Fitting a helical minibinder to ferredoxin

This site on ferredoxin, an iron-sulfur electron carrier, poses a mixed chemical problem. Its loops and helices expose nonpolar side chains, backbone peptide groups and acidic residues close together. A binder has to cover the nonpolar surface while compensating any polar group that it takes away from water.

Target sequence: MTFVVTDNCKGCRFTDCVAVCPVECFHGDDEMLYIDPEECIDCGACVPECPVEAIYDEAQLPEDQQHWLKLNAERAPKLPVVSEQTDPLPGAEERKQQLGF

Starting minibinder, 63 residues: SARARRIRRDVASRAGSVEEAKILIRDAMLDLNRQGASPRTIRDVAREMRLLRKELKAREAAQ

Folding the sequences together gives this model.
Amino acid sequence: MTFVVTDNCKGCRFTDCVAVCPVECFHGDDEMLYIDPEECIDCGACVPECPVEAIYDEAQLPEDQQHWLKLNAERAPKLPVVSEQTDPLPGAEERKQQLGF
Amino acid sequence: SARARRIRRDVASRAGSVEEAKILIRDAMLDLNRQGASPRTIRDVAREMRLLRKELKAREAAQ
């Protein structure tokens, strides 16, 4: 089982989750983060840290977001590890408000 | 928290490498979940394990 980063992270990339992750399973590009399921240890520590609730336990992933499981698994290994918390993307706070947070 | 630091010290005393630490960290976090540890406890221990892993990685890179 793993955790999955979903579309709320897109355009935000707050990285609060990185600051609590005990391993290096978060990878990212210029839009969002992805979790490598081969590196995730299923601790769940990241879920309450995300300001936009982008991260789900695989078992609780909404049906209309199931495609993110495959996207995380495919994209994360091809992207650089994000091992340190960084500034959010420009416009992240505005997008957070637009999402209702 | 004192509990998270005790767990970190236990893992640190047993890990001979970054790779061994990753295994021990996984086991420690799995145990916490199985015990029904609070989200705050899981967060605190996860943060200490992250700091330990980074410390060990830095030591190996300095070799």
């Amino acid at each position: 089982m793993t955790f999955v980063v979903t579309d709320n992270c897109k355009g935000c990339r707050f990285t609060d989750c990185v600051a609590v992750c005990p391993v290096e399973c978060f990878h990212g590009d210029d839009e969002m983060l992805y979790i490598d399921p081969e590196e995730c240890i299923d601790c769940g520590a990241c879920v309450p840290e995300c300001p936009v609730e982008a991260i789900y336990d695989e078992a609780q992933l909404p049906e209309d977001q199931q495609h993110w499981l495959k996207l995380n698994a495919e994209r994360a290994p091809k992207l650089p590890v994000v091992s340190e918390q960084t500034d959010p993307l420009p416009g992240a706070e505005e997008r957070k408000q637009q999402l209702g947070f | 928290s004192a509990r998270a630091r005790r767990i970190r010290r236990d893992v640190a005393s047993r890990a001979g490498s970054v790779e061994e630490a990753k295994i021990l960290i996984r086991d420690a976090m799995l145990d916490l979940n199985r015990q029904g540890a609070s989200p705050r406890t899981i967060r605190d221990v996860a943060r200490e394990m992250r700091l330990l892993r980074k410390e060990l990685k830095a030591r190996e890179a300095a070799q």

All structures and binding outcomes here are computed predictions, and none has been measured in an assay. Each mutant is made from, and compared with, the parent sequence, meaning the best design so far. Mutations are always in the binder.

1. The mutation p.Met49Phe replaces a helix 3 methionine that only grazes target Pro22. Predicted binding is weakened relative to the parent sequence. The phenylalanine makes the same marginal contact, so the contacts do not explain the loss.

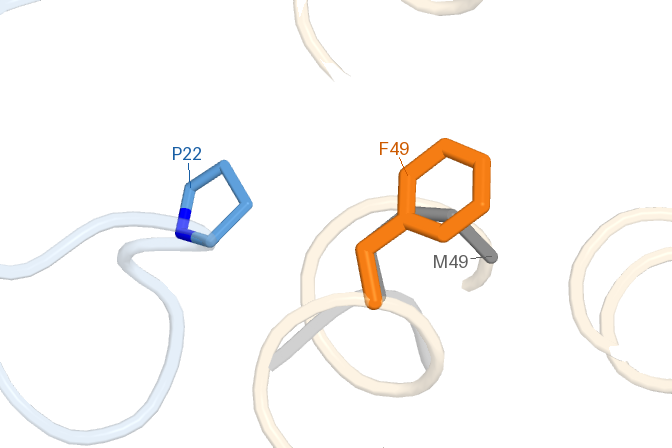
The p.Met49Phe site beside target Pro22, with the old side chain in gray, the new one in orange and the target in blue. In every panel, a dashed line is a polar contact in that particular model; the text follows the consensus of the predictions, so the two can differ.

2. In p.Lys57Arg, a helix 3 lysine that forms a salt bridge with target Glu24 becomes arginine. The computed verdict is a severely impaired binder. The mutant cannot be placed reliably on the target, so the cause is unclear, but keeping the charge is apparently not enough.

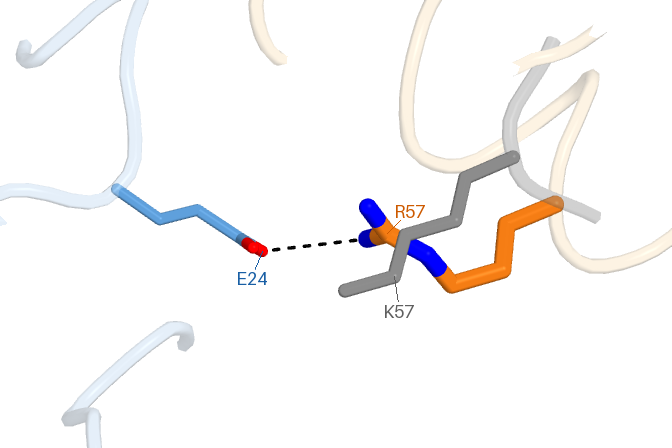
The p.Lys57Arg site with target Glu24.

3. The mutation p.Lys54His changes another helix 3 lysine, this one paired with target Glu84. Predicted affinity is far lower than that of the parent sequence, and no dependable binding geometry emerges. Histidine is shorter and mostly neutral, so it probably cannot sustain the salt bridge.

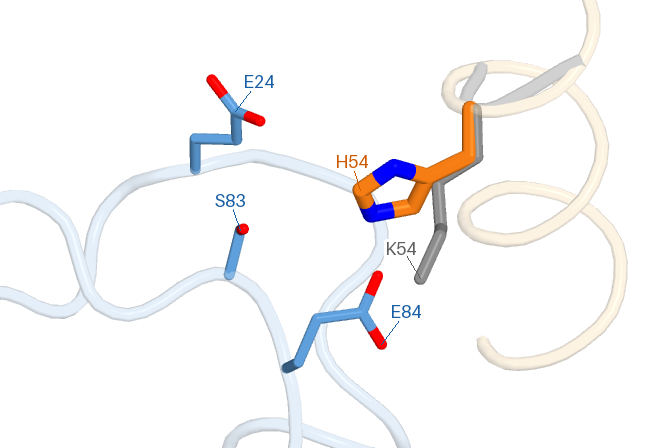
The p.Lys54His mutant laid onto the parent's pose, with target Glu24, Ser83 and Glu84.

4. This mutant combines p.Arg26Val in helix 2 with p.Ile42Gly and p.Arg53His in helix 3. Binder Arg26 rests against target Ile41, and binder Ile42 against target Ala45. Binder Arg53 lies along target Pro22, Val23 and Glu24, hydrogen bonding to the proline's backbone and pairing with the glutamate. In the prediction, binding suffers greatly. The binder shifts: its Val26 still meets target Ile41, but its Gly42 has no stable contact and its His53 keeps only target Val23. Lost polar bonds and a helix loosened by glycine may both contribute.

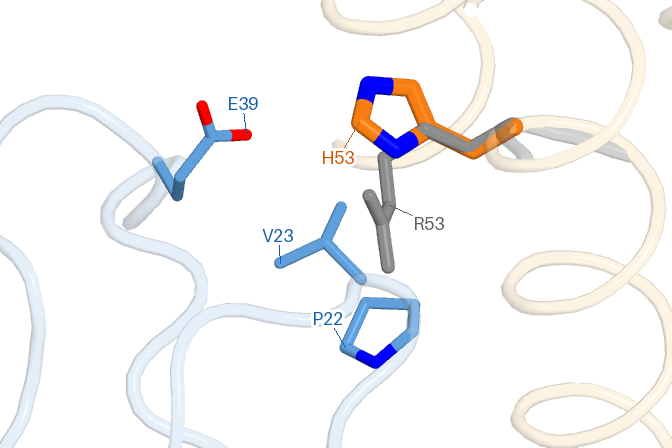
The p.Arg53His site with target Pro22, Val23 and Glu39, the parent laid onto the mutant's pose.

5. With p.Lys54Arg, the lysine paired with target Glu84 becomes arginine. Predicted affinity is increased, and this mutant becomes the parent sequence. Arg54 keeps that salt bridge, adds one to target Glu24 and hydrogen bonds to the backbone of target Ser83. Its long, charged side chain ends in a broad guanidinium group, which likely links these loop residues better than lysine or histidine can.

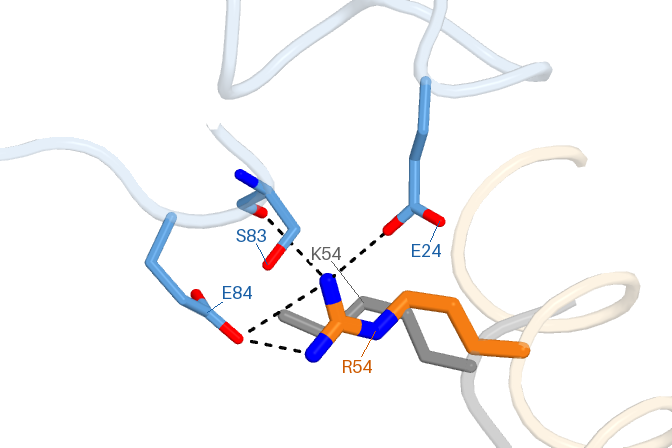
The p.Lys54Arg site with target Glu24, Ser83 and Glu84.

6. Next, p.Arg26Met, p.Arg47Leu and p.Met49Ile come together. Binder Arg26 contacts target Ile41, while in helix 3 Arg47 skims target Ala19 and Val20, and Met49 skims target Pro22. Modelled binding is greatly weakened. The new side chains sit against target Ile41, Val20 and Pro22, respectively, but binder Ile25 leaves target Pro22 and binder Arg50 loses a salt bridge to target Glu24. Losses elsewhere may outweigh the local packing, though no single mutation can be blamed.

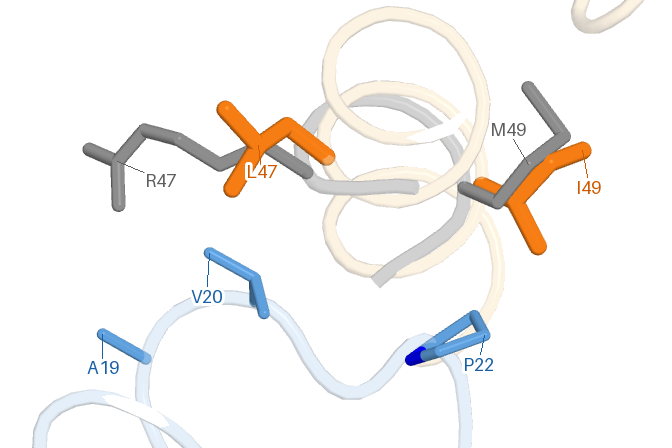
The p.Arg47Leu and p.Met49Ile sites with target Ala19, Val20 and Pro22.

7. The mutation p.Arg50His alters a helix 3 arginine that hydrogen bonds to the backbone of target Val18 and Ser83, touches target Ala19, Cys21 and Pro22, and pairs with target Glu24. The predicted verdict is an impaired binder. His50 bonds to the backbone of target Val18 and Cys21 but engages neither Ser83 nor Glu24. Arginine's reach and charge seem to matter here.

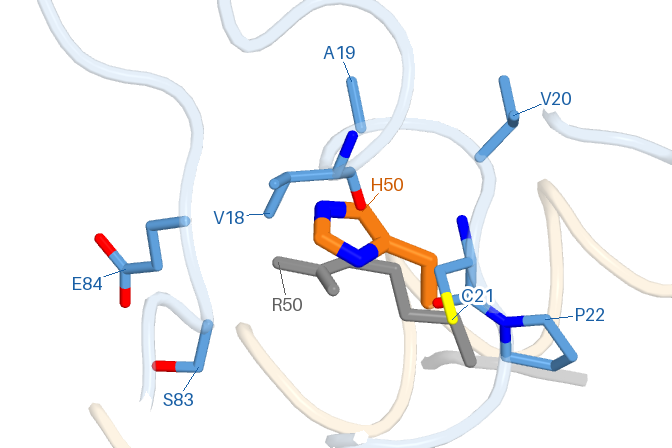
The p.Arg50His site with target Val18 through Pro22, Ser83 and Glu84.

8. This mutant carries p.Ile25Asn in helix 2, plus p.Arg43Lys and p.Ala46Leu in helix 3. Binder Ile25 and Ala46 both meet target Pro22, and binder Arg43 lies against target Val20 and Glu49. Expected affinity is much lower, and the complex has no trustworthy arrangement. A polar group beside the proline or crowding at position 46 could be responsible, but the effects cannot be separated.

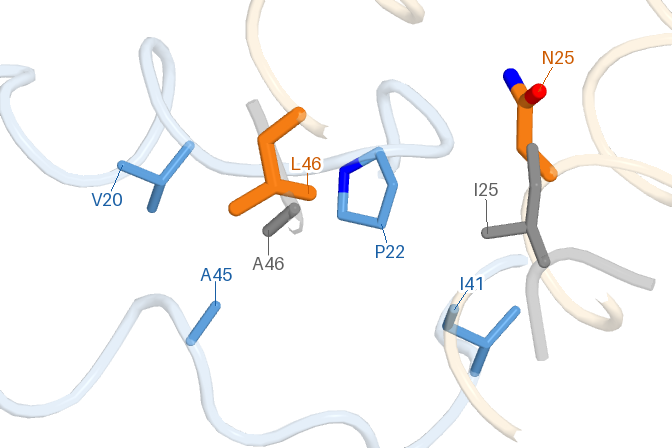
The p.Ala46Leu and p.Ile25Asn sites with target Val20, Pro22, Ile41 and Ala45.

9. In p.Asn33Met, methionine replaces a helix 2 asparagine that hydrogen bonds to the backbone of target Cys43. Predicted binding improves, and the mutation joins the parent sequence. Met33 lies over target Gly44 and Ala45, while binder Arg26 gains hydrogen bonds to the backbone of target Ile41 and Asp42. A flexible nonpolar chain probably suits these small loop residues, so giving up a hydrogen bond can pay.

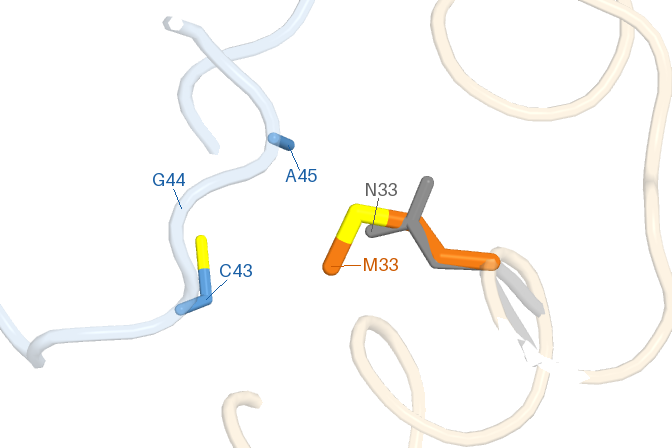
The p.Asn33Met site with target Cys43, Gly44 and Ala45, the parent laid onto the mutant's pose.

10. Here p.Leu30Tyr in helix 2 accompanies p.Pro39Asn and p.Ala46Ile in helix 3. Binder Leu30 touches target Cys43, binder Pro39 brushes target Glu49, and binder Ala46 sits against target Val20 and Pro22. Computed affinity is decreased. Tyr30 adds a hydrogen bond to the backbone of target Asp42, Asn39 finds no lasting partner, and Ile46 keeps the alanine's contacts. Binder Met33 loses target Gly44, among other losses, hinting that the combination disturbs the surrounding fit.

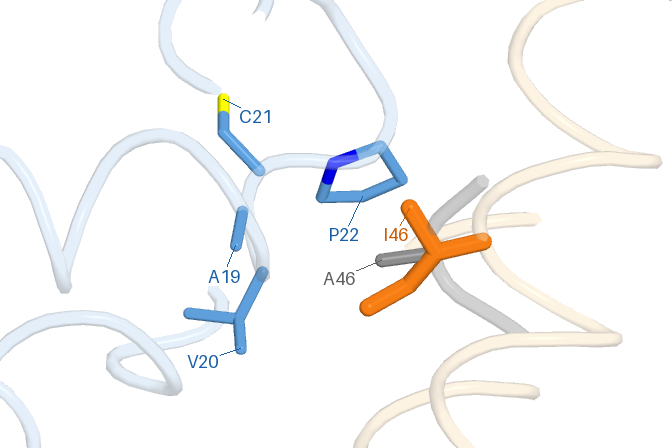
The p.Ala46Ile site with target Ala19 through Pro22.

11. The mutation p.Ile42Leu swaps isomers at a helix 3 position that now contacts target Val20. Predicted binding is essentially unchanged, and the parent sequence stays. Leu42 meets the same valine, suggesting that either branching pattern fits.

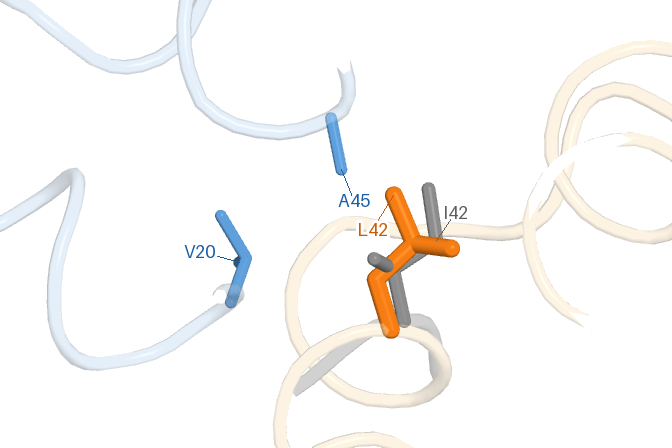
The p.Ile42Leu site with target Val20 and Ala45.

12. With p.Pro39Tyr, an aromatic residue replaces the proline that lightly contacts target Glu49. The modelled verdict is a badly impaired binder. Tyr39 leans on target Pro48, while binder Arg26 loses its hydrogen bond to target Asp42 and its contact with target Cys43. Accommodating the ring may pull helix 2 away from that loop.

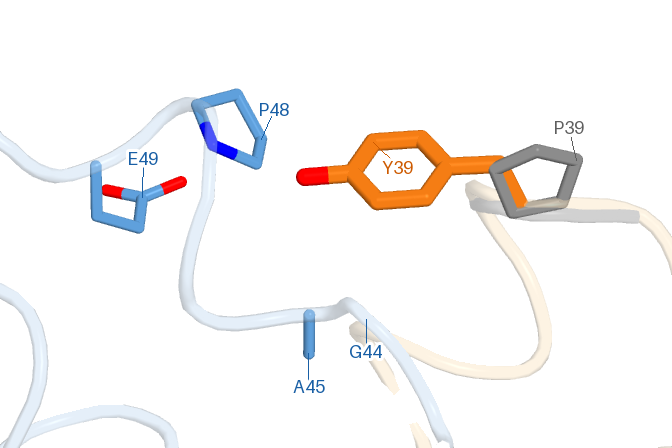
The p.Pro39Tyr site with target Gly44, Ala45, Pro48 and Glu49, the parent laid onto the mutant's pose.

13. This mutant combines p.Pro39Ser, p.Ile42Leu and p.Arg53Leu along helix 3. Binder Pro39 grazes target Glu49, binder Ile42 meets target Val20, and binder Arg53 now touches target Val23 and pairs with target Glu39. Predicted affinity is higher, and all three mutations enter the parent sequence. Ser39 hydrogen bonds to target Glu49, while the leucines keep the valine contacts. Since p.Ile42Leu alone was about neutral, the gain plausibly involves the serine hydroxyl or the nonpolar Leu53, but neither is tested alone.

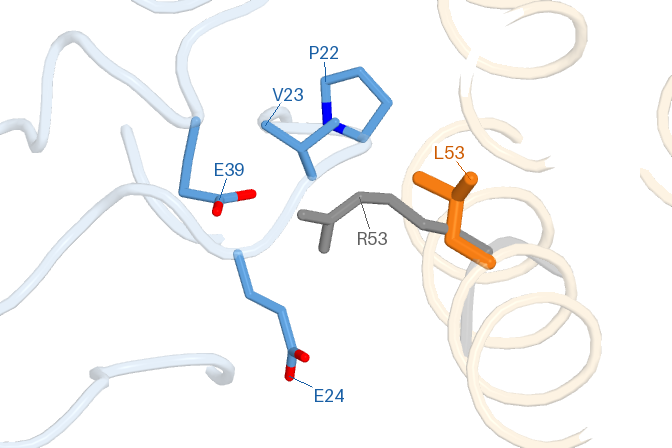
The p.Arg53Leu site with target Pro22, Val23, Glu24 and Glu39.

14. In p.Leu30Phe, the helix 2 leucine resting on target Cys43 becomes phenylalanine. Computed binding is practically unaffected, and the parent sequence keeps leucine. Phe30 has no persistent target contact, which suggests that this position contributes little.

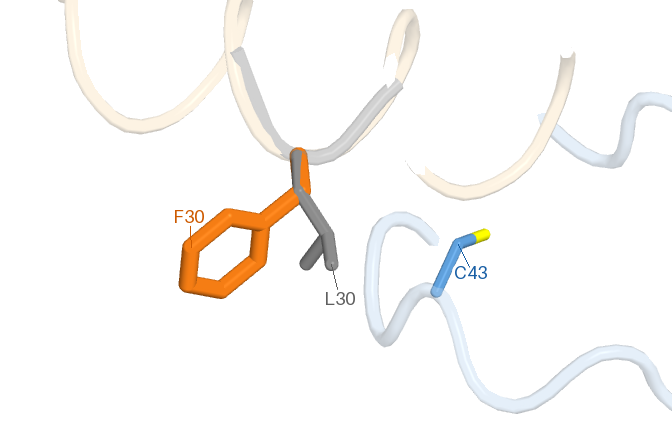
The p.Leu30Phe site with target Cys43.

15. The mutation p.Ile25Leu moves a branch in the helix 2 side chain that contacts target Pro22 and Ile41. Expected affinity is decreased relative to the parent sequence. Leu25 touches the same residues, so the contacts offer no explanation, although a finer difference in shape is possible.

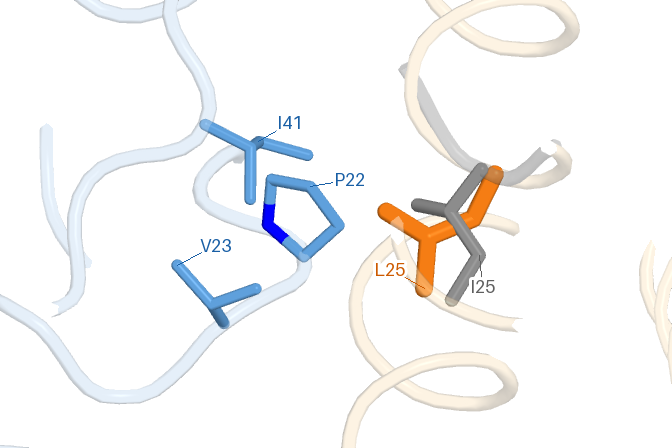
The p.Ile25Leu site with target Pro22, Val23 and Ile41.

16. With p.Arg50Tyr, tyrosine replaces an arginine that now bonds to the target backbone at Val18, Cys21, Pro22 and Ser83, touches target Val23 and pairs with target Glu84. Predicted binding is sharply weakened. Tyr50 keeps the main-chain bond to target Pro22 and hydrogen bonds to target Glu24, but the rest of the network disappears. As with histidine, a ring seems unable to stand in for a long, charged hydrogen bond donor.

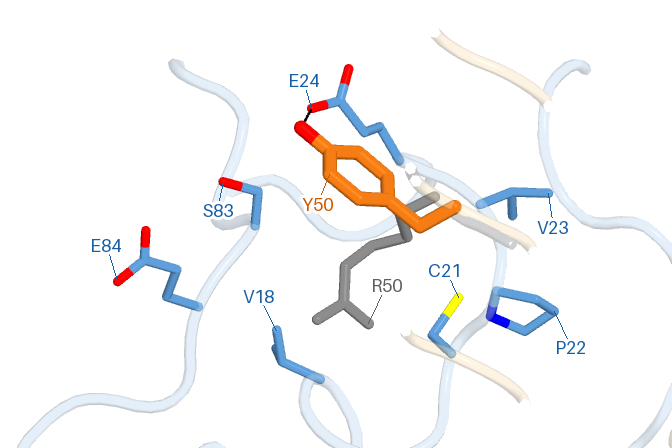
The p.Arg50Tyr site with target Val18, Cys21 through Glu24, Ser83 and Glu84.

17. The mutation p.Ala46Met lengthens a helix 3 side chain lying against target Val20, Cys21 and Pro22. The computed verdict is a strongly impaired binder. Met46 contacts target Ala19, Val20 and Cys21, but both it and binder Met49 lose target Pro22. Alanine probably allows a closer approach, consistent with the poorer predictions for the combined mutants carrying leucine or isoleucine here.

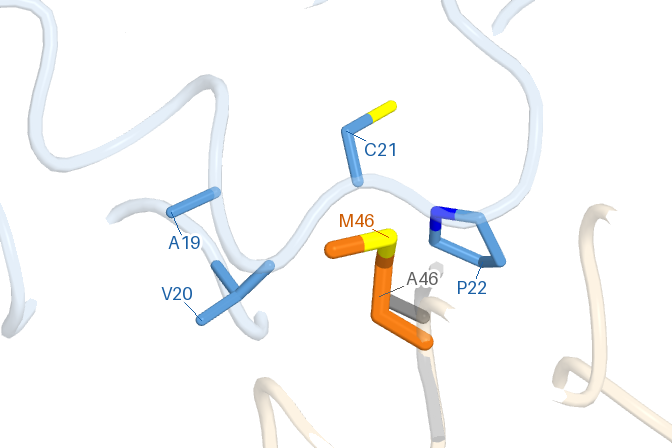
The p.Ala46Met site with target Ala19 through Pro22.

The best design in the series is mutant 13, which carries p.Asn33Met, p.Pro39Ser, p.Ile42Leu, p.Arg53Leu and p.Lys54Arg. It is predicted to bind far better than the starting design, and its interface is modelled with confidence.

Final sequence: SARARRIRRDVASRAGSVEEAKILIRDAMLDLMRQGASSRTLRDVAREMRLLLRELKAREAAQ

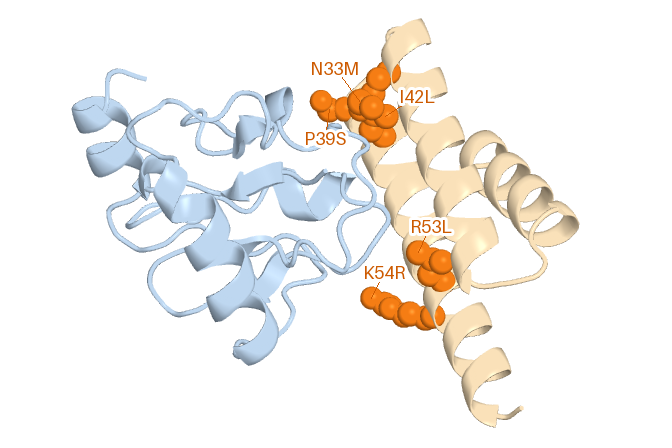
The whole final complex, with ferredoxin in pale blue, the binder in pale orange and the side chains that differ from the start as orange spheres.

Against this target, the predictions favor close nonpolar packing bordered by positive charges. Around target Pro22, they favor isoleucine at binder position 25, a small alanine at 46 and methionine at 49, accompanied by binder Met29, which is never varied. Methionine at binder position 33 covers the target loop from Cys43 to Ala45, next to the backbone bonds made by binder Arg26. Either leucine or isoleucine suits position 42, while binder Ser39 and Leu53 are supported only as part of a combination.

On the polar side, the predictions favor arginine at binder position 50 for the exposed target backbone, with arginine at 54 and lysine at 57 for the nearby glutamates. They disfavor bulk at 46, tyrosine at 39, phenylalanine at 49, histidine or tyrosine at 50, and histidine at 54. Even conservative swaps deserve checking, since leucine at 25 and arginine at 57 both lower predicted affinity.